User: Here are a target, the GAF domain of the glycerol metabolism operon regulatory protein from Citrobacter freundii, and a 67-residue minibinder. How does the starting design sit?

Target: ALLTIAQAALEDAWEFMDGRPCALLILDESACILSRCGDPQTVEQLAELGFRDGSYCAESIIGSCALSLATMPGQPTKTSGDQHFKQALHPWSFCSTPVFDNHGRLFGSISLCCLVEHECVSDLSLTLAIAREVGNSL

Starting design: NEVEEMIERFKRNLDPDALAELLLKFLRMAREEREGLLSDEELRELKEAREVLKEGPKKFEEQRRRR

The two are predicted to dock like this:
């Protein structure tokens, strides 16, 4: 249910991000990547770093990063540049927002990923909107 | 109406929170459109929201460059 609902919402949101070199990710409550979409080059660059469907983004695996932090403690998080533990992630910006259902249960997160030079002040807010719509639809 | 108010708030402040609320409304309406639930007026509102959202991030980039 999470994946189907989130994919539809991401497709609608991607219309406004088309042309941006960024990627949108859907993660489950264990920070496992369920799906990825976005700029093909950006998606591939992330895949080369290990961010693929089925990959776990827990802090114990990738260190401090919005992808690992949004599901623990479960709040909207932005991390960028040297805030990341792994040096390979230093060129990257991540904005991630947890998805909660109407009963407050954590189902996963929605993340926007891009190189730091392409980040936008609205990015965290965009993930908030997407995550909220997904949660309302669960 | 609610969409017009959201658009005006965003234009007045160029506020990331206002953009997020507009996007949330748009996503809900886009889902409802696929289900055939929108009136003609709501379809016009959806079109207007779509146009504003296309330009939203660009306006933040323009604002950062102005000095």
């Amino acid at each position: 249910a999470l994946l189907t609902i989130a994919q539809a919402a991401l497709e609608d949101a991607w219309e406004f991000m088309d042309g941006r070199p960024c990627a949108l990710l859907i993660l489950d409550e264990s920070a496992c990547i369920l799906s990825r979409c976005g700029d093909p080059q950006t998606v591939e660059q992330l895949a080369e770093l290990g961010f693929r469907d089925g990959s776990y983004c827990a802090e114990s695996i990738i260190g401090s990063c919005a992808l690992s932090l949004a599901t623990m403690p479960g709040q909207p998080t932005k991390t960028s540049g040297d805030q990341h533990f792994k040096q390979a992630l230093h060129p990257w910006s991540f904005c991630s927002t947890p998805v909660f259902d109407n009963h407050g249960r954590l189902f996963g997160s929605i993340s926007l990923c891009c190189l730091v030079e392409h980040e936008c002040v609205s990015d965290l807010s965009l993930t908030l909107a997407i995550a909220r719509e997904v949660g309302n639809s669960l | 109406n609610e969409v017009e108010e959201m658009i005006e708030r965003f234009k007045r402040n160029l506020d990331p929170d206002a953009l997020a609320e507009l996007l949330l409304k748009f996503l809900r309406m886009a889902r409802e459109e696929r289900e055939g639930l929108l009136s003609d007026e709501e379809l016009r509102e959806l079109k207007e929201a779509r146009e504003v959202l296309k330009e939203g991030p660009k306006k933040f980039e323009e604002q950062r460059r102005r000095r």

Expert: Binder helix 2 lays L23, L24 and L27 across a patch including target F16, L126, A129 and I130, while its R31 and R34 pair with target E133 and D12. On helix 3, binder L53 meets target F16, and binder R50 pairs with target E15. All structures and binding changes here are predicted, not measured. Each design is compared with the parent, the best so far.

User: Would A20L/L27A/R64M change binding?

Expert: Yes, predicted binding is far weaker, with no reliable pose. Binder L27 packs against target D12, A13, I130 and E133, so alanine may leave a hollow, though the substitutions cannot be judged separately.

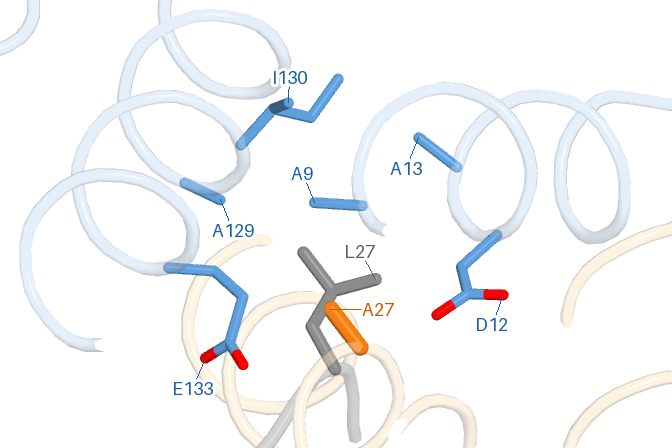
L27A near target A13 and I130, with the old side chain gray, the new orange and target residues blue. In every panel, a dashed line is a polar contact in that particular model; some don't hold up in repeat predictions, and the text doesn't count them.

User: Suppose L24K/L27F/R28S were present. Would this be a poorer binder?

Expert: Yes, a far poorer one in the prediction, which finds no clear placement. Lysine brings positive charge beside target R132, and phenylalanine may crowd the space binder L27 fills; either could contribute.

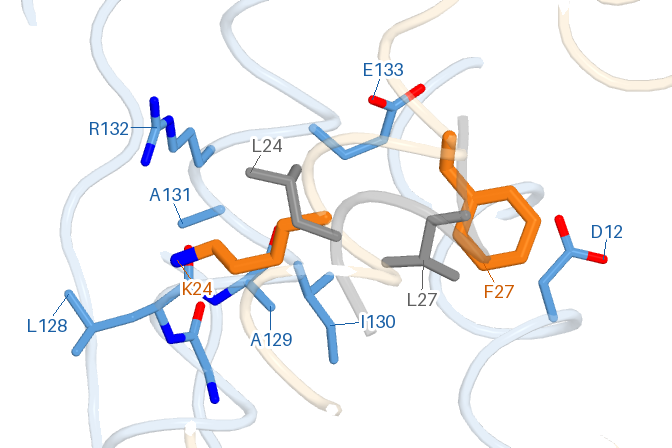
L27F and L24K, overlaid on the parent's pose, near target I130 and R132.

User: Give me a call on E61Y: keep, cut or indifferent?

Expert: Cut; predicted binding worsens and the pose becomes uncertain. Binder E61 has no lasting target contact here, so the contacts don't explain it.

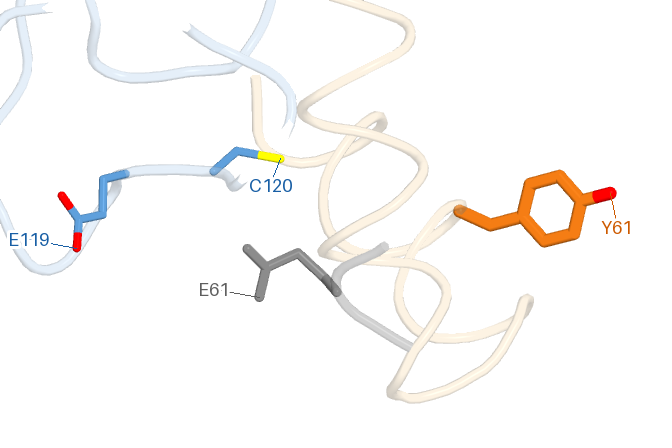
E61Y, overlaid on the parent's pose, near target E119 and C120.

User: True or false: L24K/R50Q/E61D would outperform the parent.

Expert: False, it is predicted to underperform badly, without a dependable pose. Glutamine cannot keep binder R50's salt bridge to target E15, and L24K is again suspect, but neither is isolated.

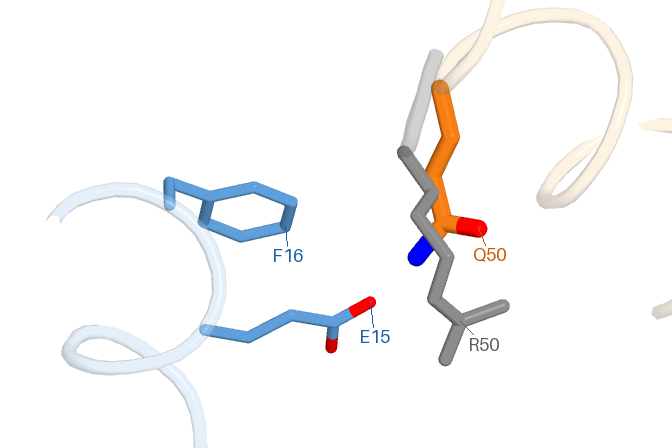
R50Q, overlaid on the parent's pose, beside target E15 and F16.

User: If the binder carried L24F/R28M/L53H, would binding get stronger?

Expert: No, it is expected to weaken sharply, and no convincing pose emerges. Binder L24 rests on target A129, R132 and E133, and binder L53 on target F16. Rigid rings may fit one or both sites poorly.

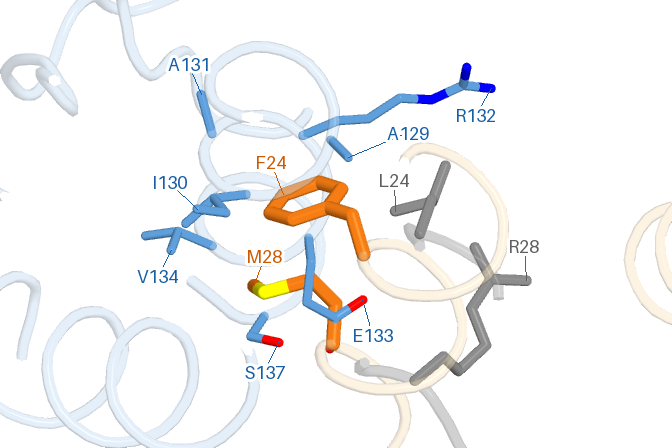
L24F and R28M, overlaid on the parent's pose, near target A129, R132 and E133.

User: Would L19F/L24H/A30R bind any differently?

Expert: Yes, more strongly by prediction, making it the new parent. Binder F19 keeps leucine's contact with target L126, and binder H24 retains the old packing while hydrogen-bonding to target N136. Binder R30 adds a salt bridge to target D12, which alanine only touched, and binder R31 gains a hydrogen bond to target S137. The added polar pairing may help, but credit belongs to the set.

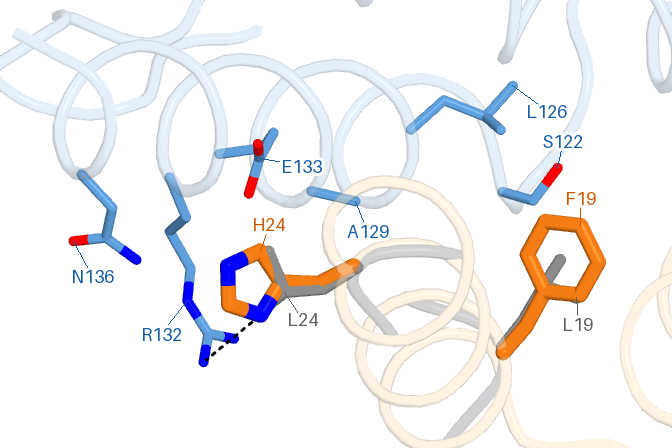
L24H and L19F with target L126, A129, R132, E133 and N136.

User: Suppose this parent had E61Y. Would it be poorer?

Expert: Yes, much poorer in the model, with no trustworthy pose. Binder E61 still lacks a stable target contact, leaving the loss unexplained.

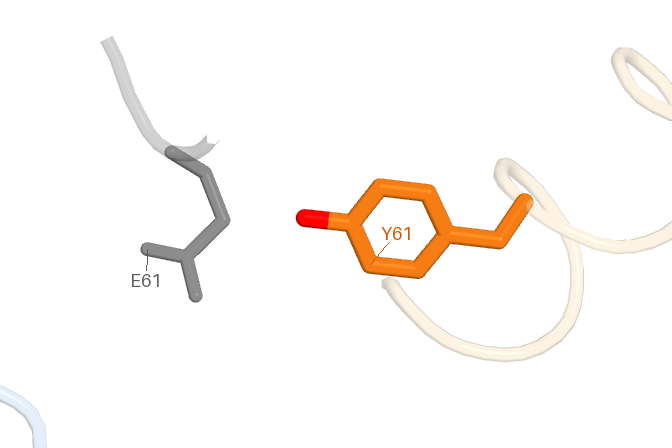
E61Y, overlaid on the parent's pose, with no target residue close enough to draw.

User: What's the call on A20Q/L27Q/L53Y?

Expert: Cut; computed binding falls steeply and the placement is unresolved. Glutamine at binder 27 would put a polar amide against target A13 and I130, a plausible cost, though the other substitutions may matter too.

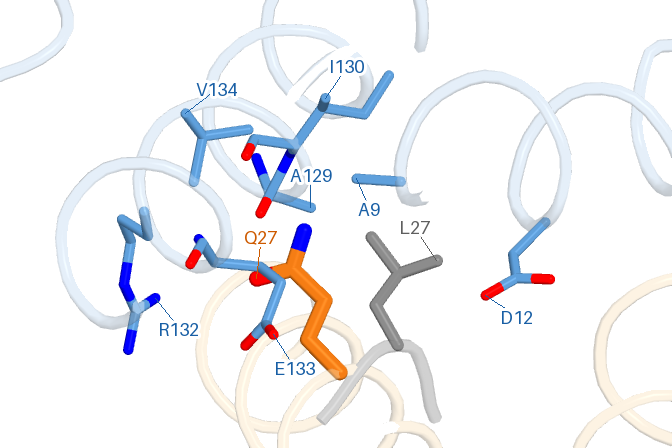
L27Q, overlaid on the parent's pose, near target D12, I130 and E133.

User: True or false: P16A/L23F/K58R would beat the parent.

Expert: False, it is predicted to underperform. Binder position 16 keeps its backbone hydrogen bond to target S125, and binder 58 stays off the interface. Binder F23 adds target A13 and I130 to leucine's contacts, so touching more is no guarantee. The ring may crowd the patch, or losing proline may matter.

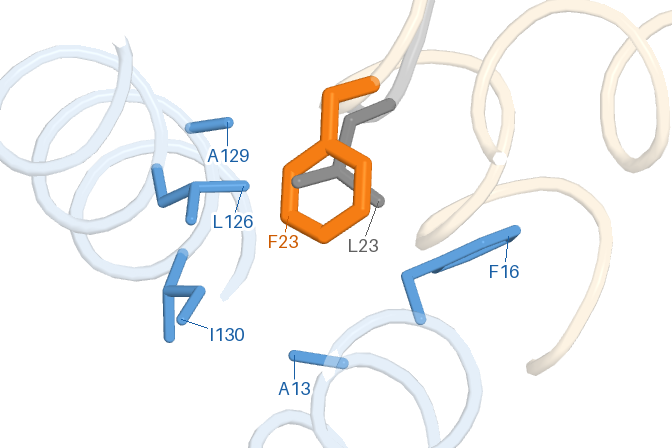
L23F among target A13, F16, L126, A129 and I130.

User: With P57Y, would binding get stronger?

Expert: Yes, it is predicted to strengthen, and this becomes the parent. Proline only grazes target F16, whereas tyrosine packs against target F16 and M17 and hydrogen-bonds to target R20. Its ring and hydroxyl seem suited to this greasy patch with a polar edge. Binder E61 now pairs with target R20 and binder R64 reaches target H118 and E119, although binder R50 leaves target F16.

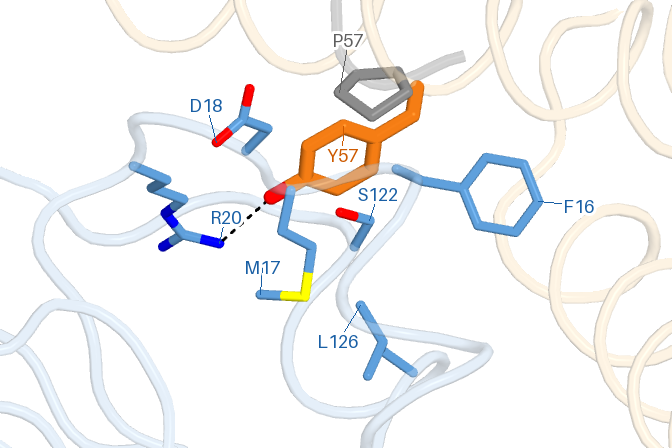
P57Y beside target F16, M17 and R20.

User: Would K54A make any difference?

Expert: No, essentially none is predicted, so the parent stands. Like binder K54, alanine touches target F16, suggesting the long charged side chain is dispensable.

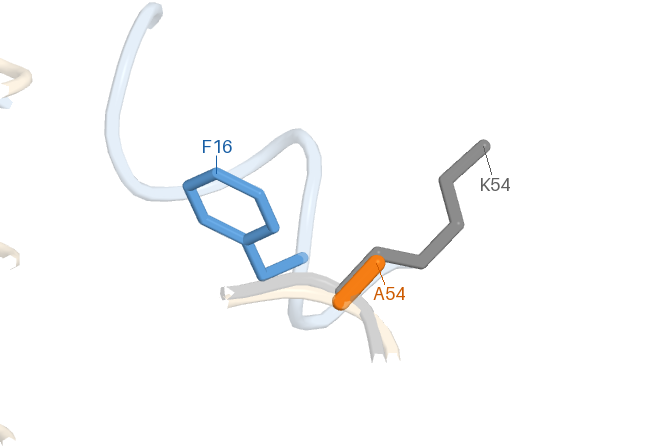
K54A beside target F16.

User: Suppose A20E were present. Would binding be poorer?

Expert: No, the prediction is better, and A20E joins the parent. Alanine meets only target S125, while glutamate also packs against target L128 and A129. No salt bridge appears, so its reach probably matters. Binder E61 also packs against target R20, while binder H24 loses its hydrogen bond to target N136.

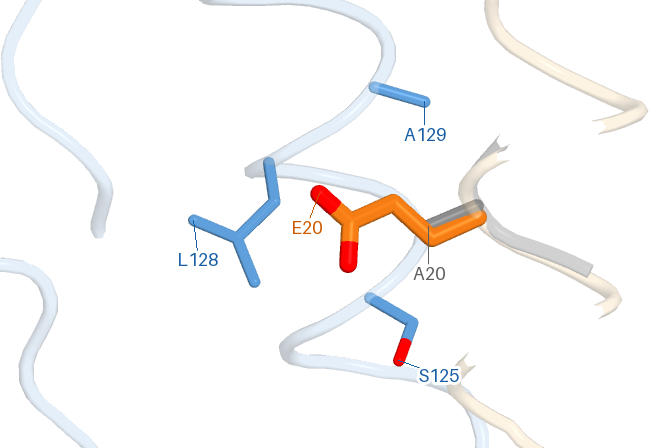
A20E with target S125, L128 and A129.

User: Keep, cut or indifferent on E20D/R28S/L53G?

Expert: Cut; modelled binding is far worse, with no settled pose. Aspartate shortens binder 20, serine forfeits binder R28's salt bridge to target E133, and glycine removes a side chain from target F16 and may loosen helix 3. Their shares are unknown.

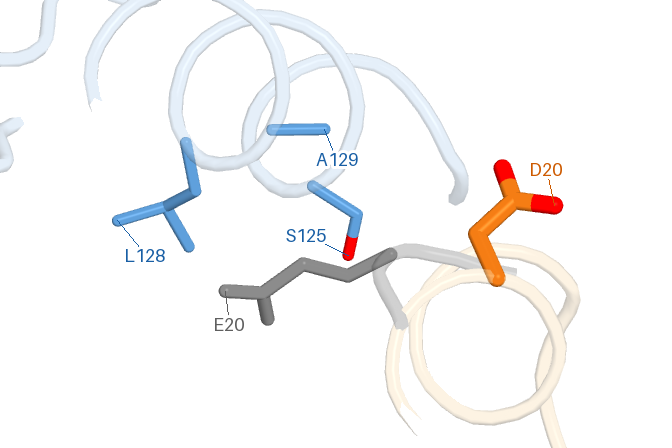
E20D, overlaid on the parent's pose, near target S125, L128 and A129.

User: True or false: R64S would outperform the parent.

Expert: False, they are predicted to tie, so R64 stays. Serine trades packing on target H118 and E119 for target C120 and a backbone hydrogen bond to target V121. It removes a like charge near target R20, but binder E61 loses its salt bridge there, so the effects may cancel.

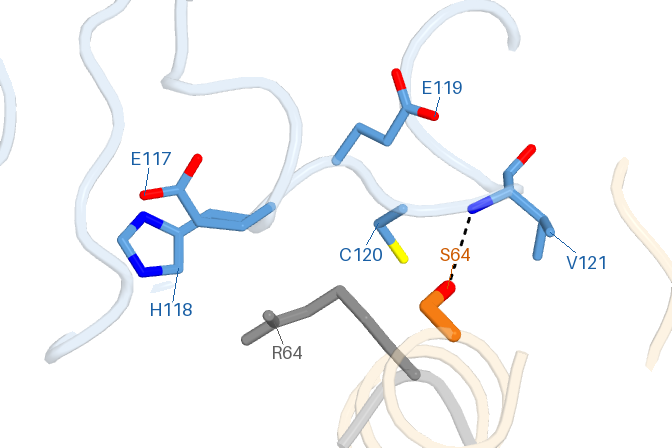
R64S along target H118, E119, C120 and V121.

User: If the binder carried R28S/R50K/L53V, would it bind more strongly?

Expert: No, it is expected to bind far more weakly. Binder K50 keeps the salt bridge to target E15 and binder V53 still touches target F16, but binder S28 loses the bridge to target E133. That loss or valine's poorer fit in a helix could be responsible.

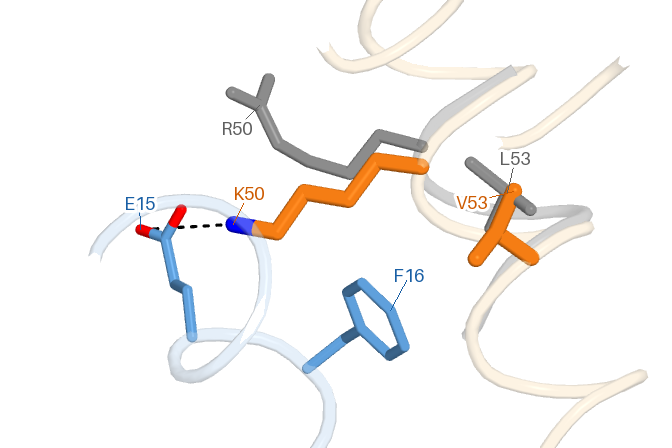
R50K and L53V beside target E15 and F16.

User: Would E21D bind differently from the parent?

Expert: No, predicted binding is essentially unchanged, and E21 stays. Either acid forms a salt bridge with target R132, so length seems unimportant here.

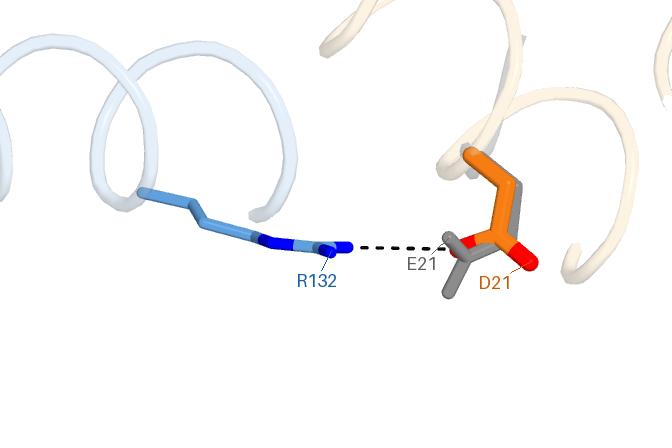
E21D beside target R132.

User: Suppose E61Y/R64S/R65Q were present. Would this be a poorer binder?

Expert: No, it is computed to be about as good, and the parent remains. Binder Y61 gives up the salt bridge but packs against target R20 and C120, while binder S64 and Q65 hydrogen-bond to the backbone of target V121 and E117. With a different parent and neighbors, E61Y is now tolerated.

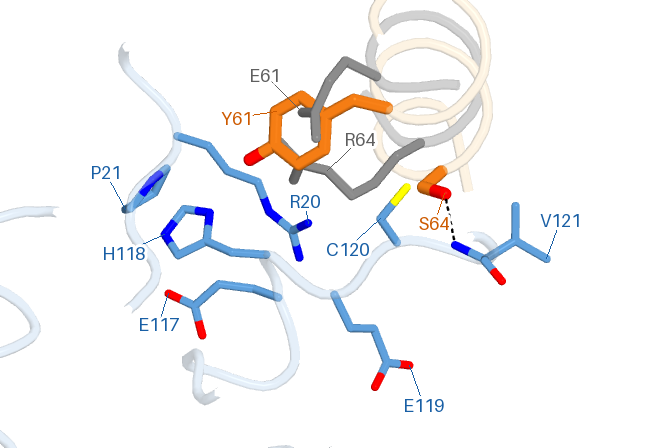
R64S and E61Y near target R20, C120 and V121.

User: Which design is best overall?

Expert: The one carrying L19F/A20E/L24H/A30R/P57Y, predicted to bind far better than the start, with a confidently modelled interface.

Final design: NEVEEMIERFKRNLDPDAFEELLHKFLRMRREEREGLLSDEELRELKEAREVLKEGYKKFEEQRRRR

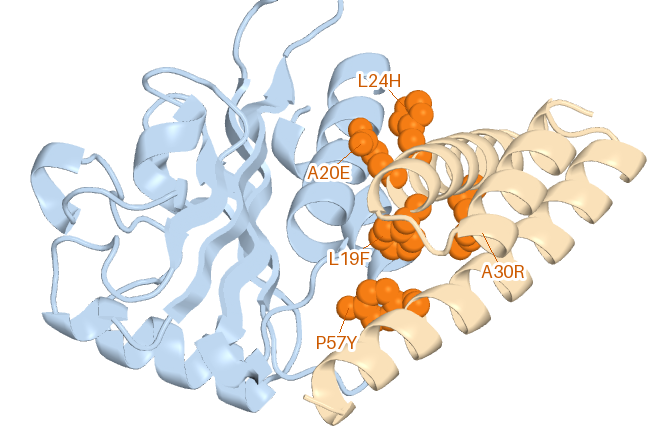
The final complex, target pale blue and binder pale orange, with side chains that differ from the start as orange spheres.

User: What does this target want from a binder?

Expert: The predictions favor leucines at binder 23, 27 and 53, covering the patch around target F16, L126, A129 and I130. Every design replacing one fares worse, though always alongside other substitutions. The clearest individual gains are tyrosine at binder 57, against target F16, M17 and R20, and glutamate at binder 20, reaching target L128 and A129. Binder F19, H24 and R30 are favored as a set.

Around that core, the favored design matches charges: binder arginines 30 and 34 face target D12, 28 and 31 face target E133, and 50 faces target E15, while an acid at binder 21 meets target R132. Binder 54 and 64 tolerate small side chains. The predictions argue against disturbing the core leucines, and for caution with lysine at binder 24, serine at binder 28 and tyrosine alone at binder 61.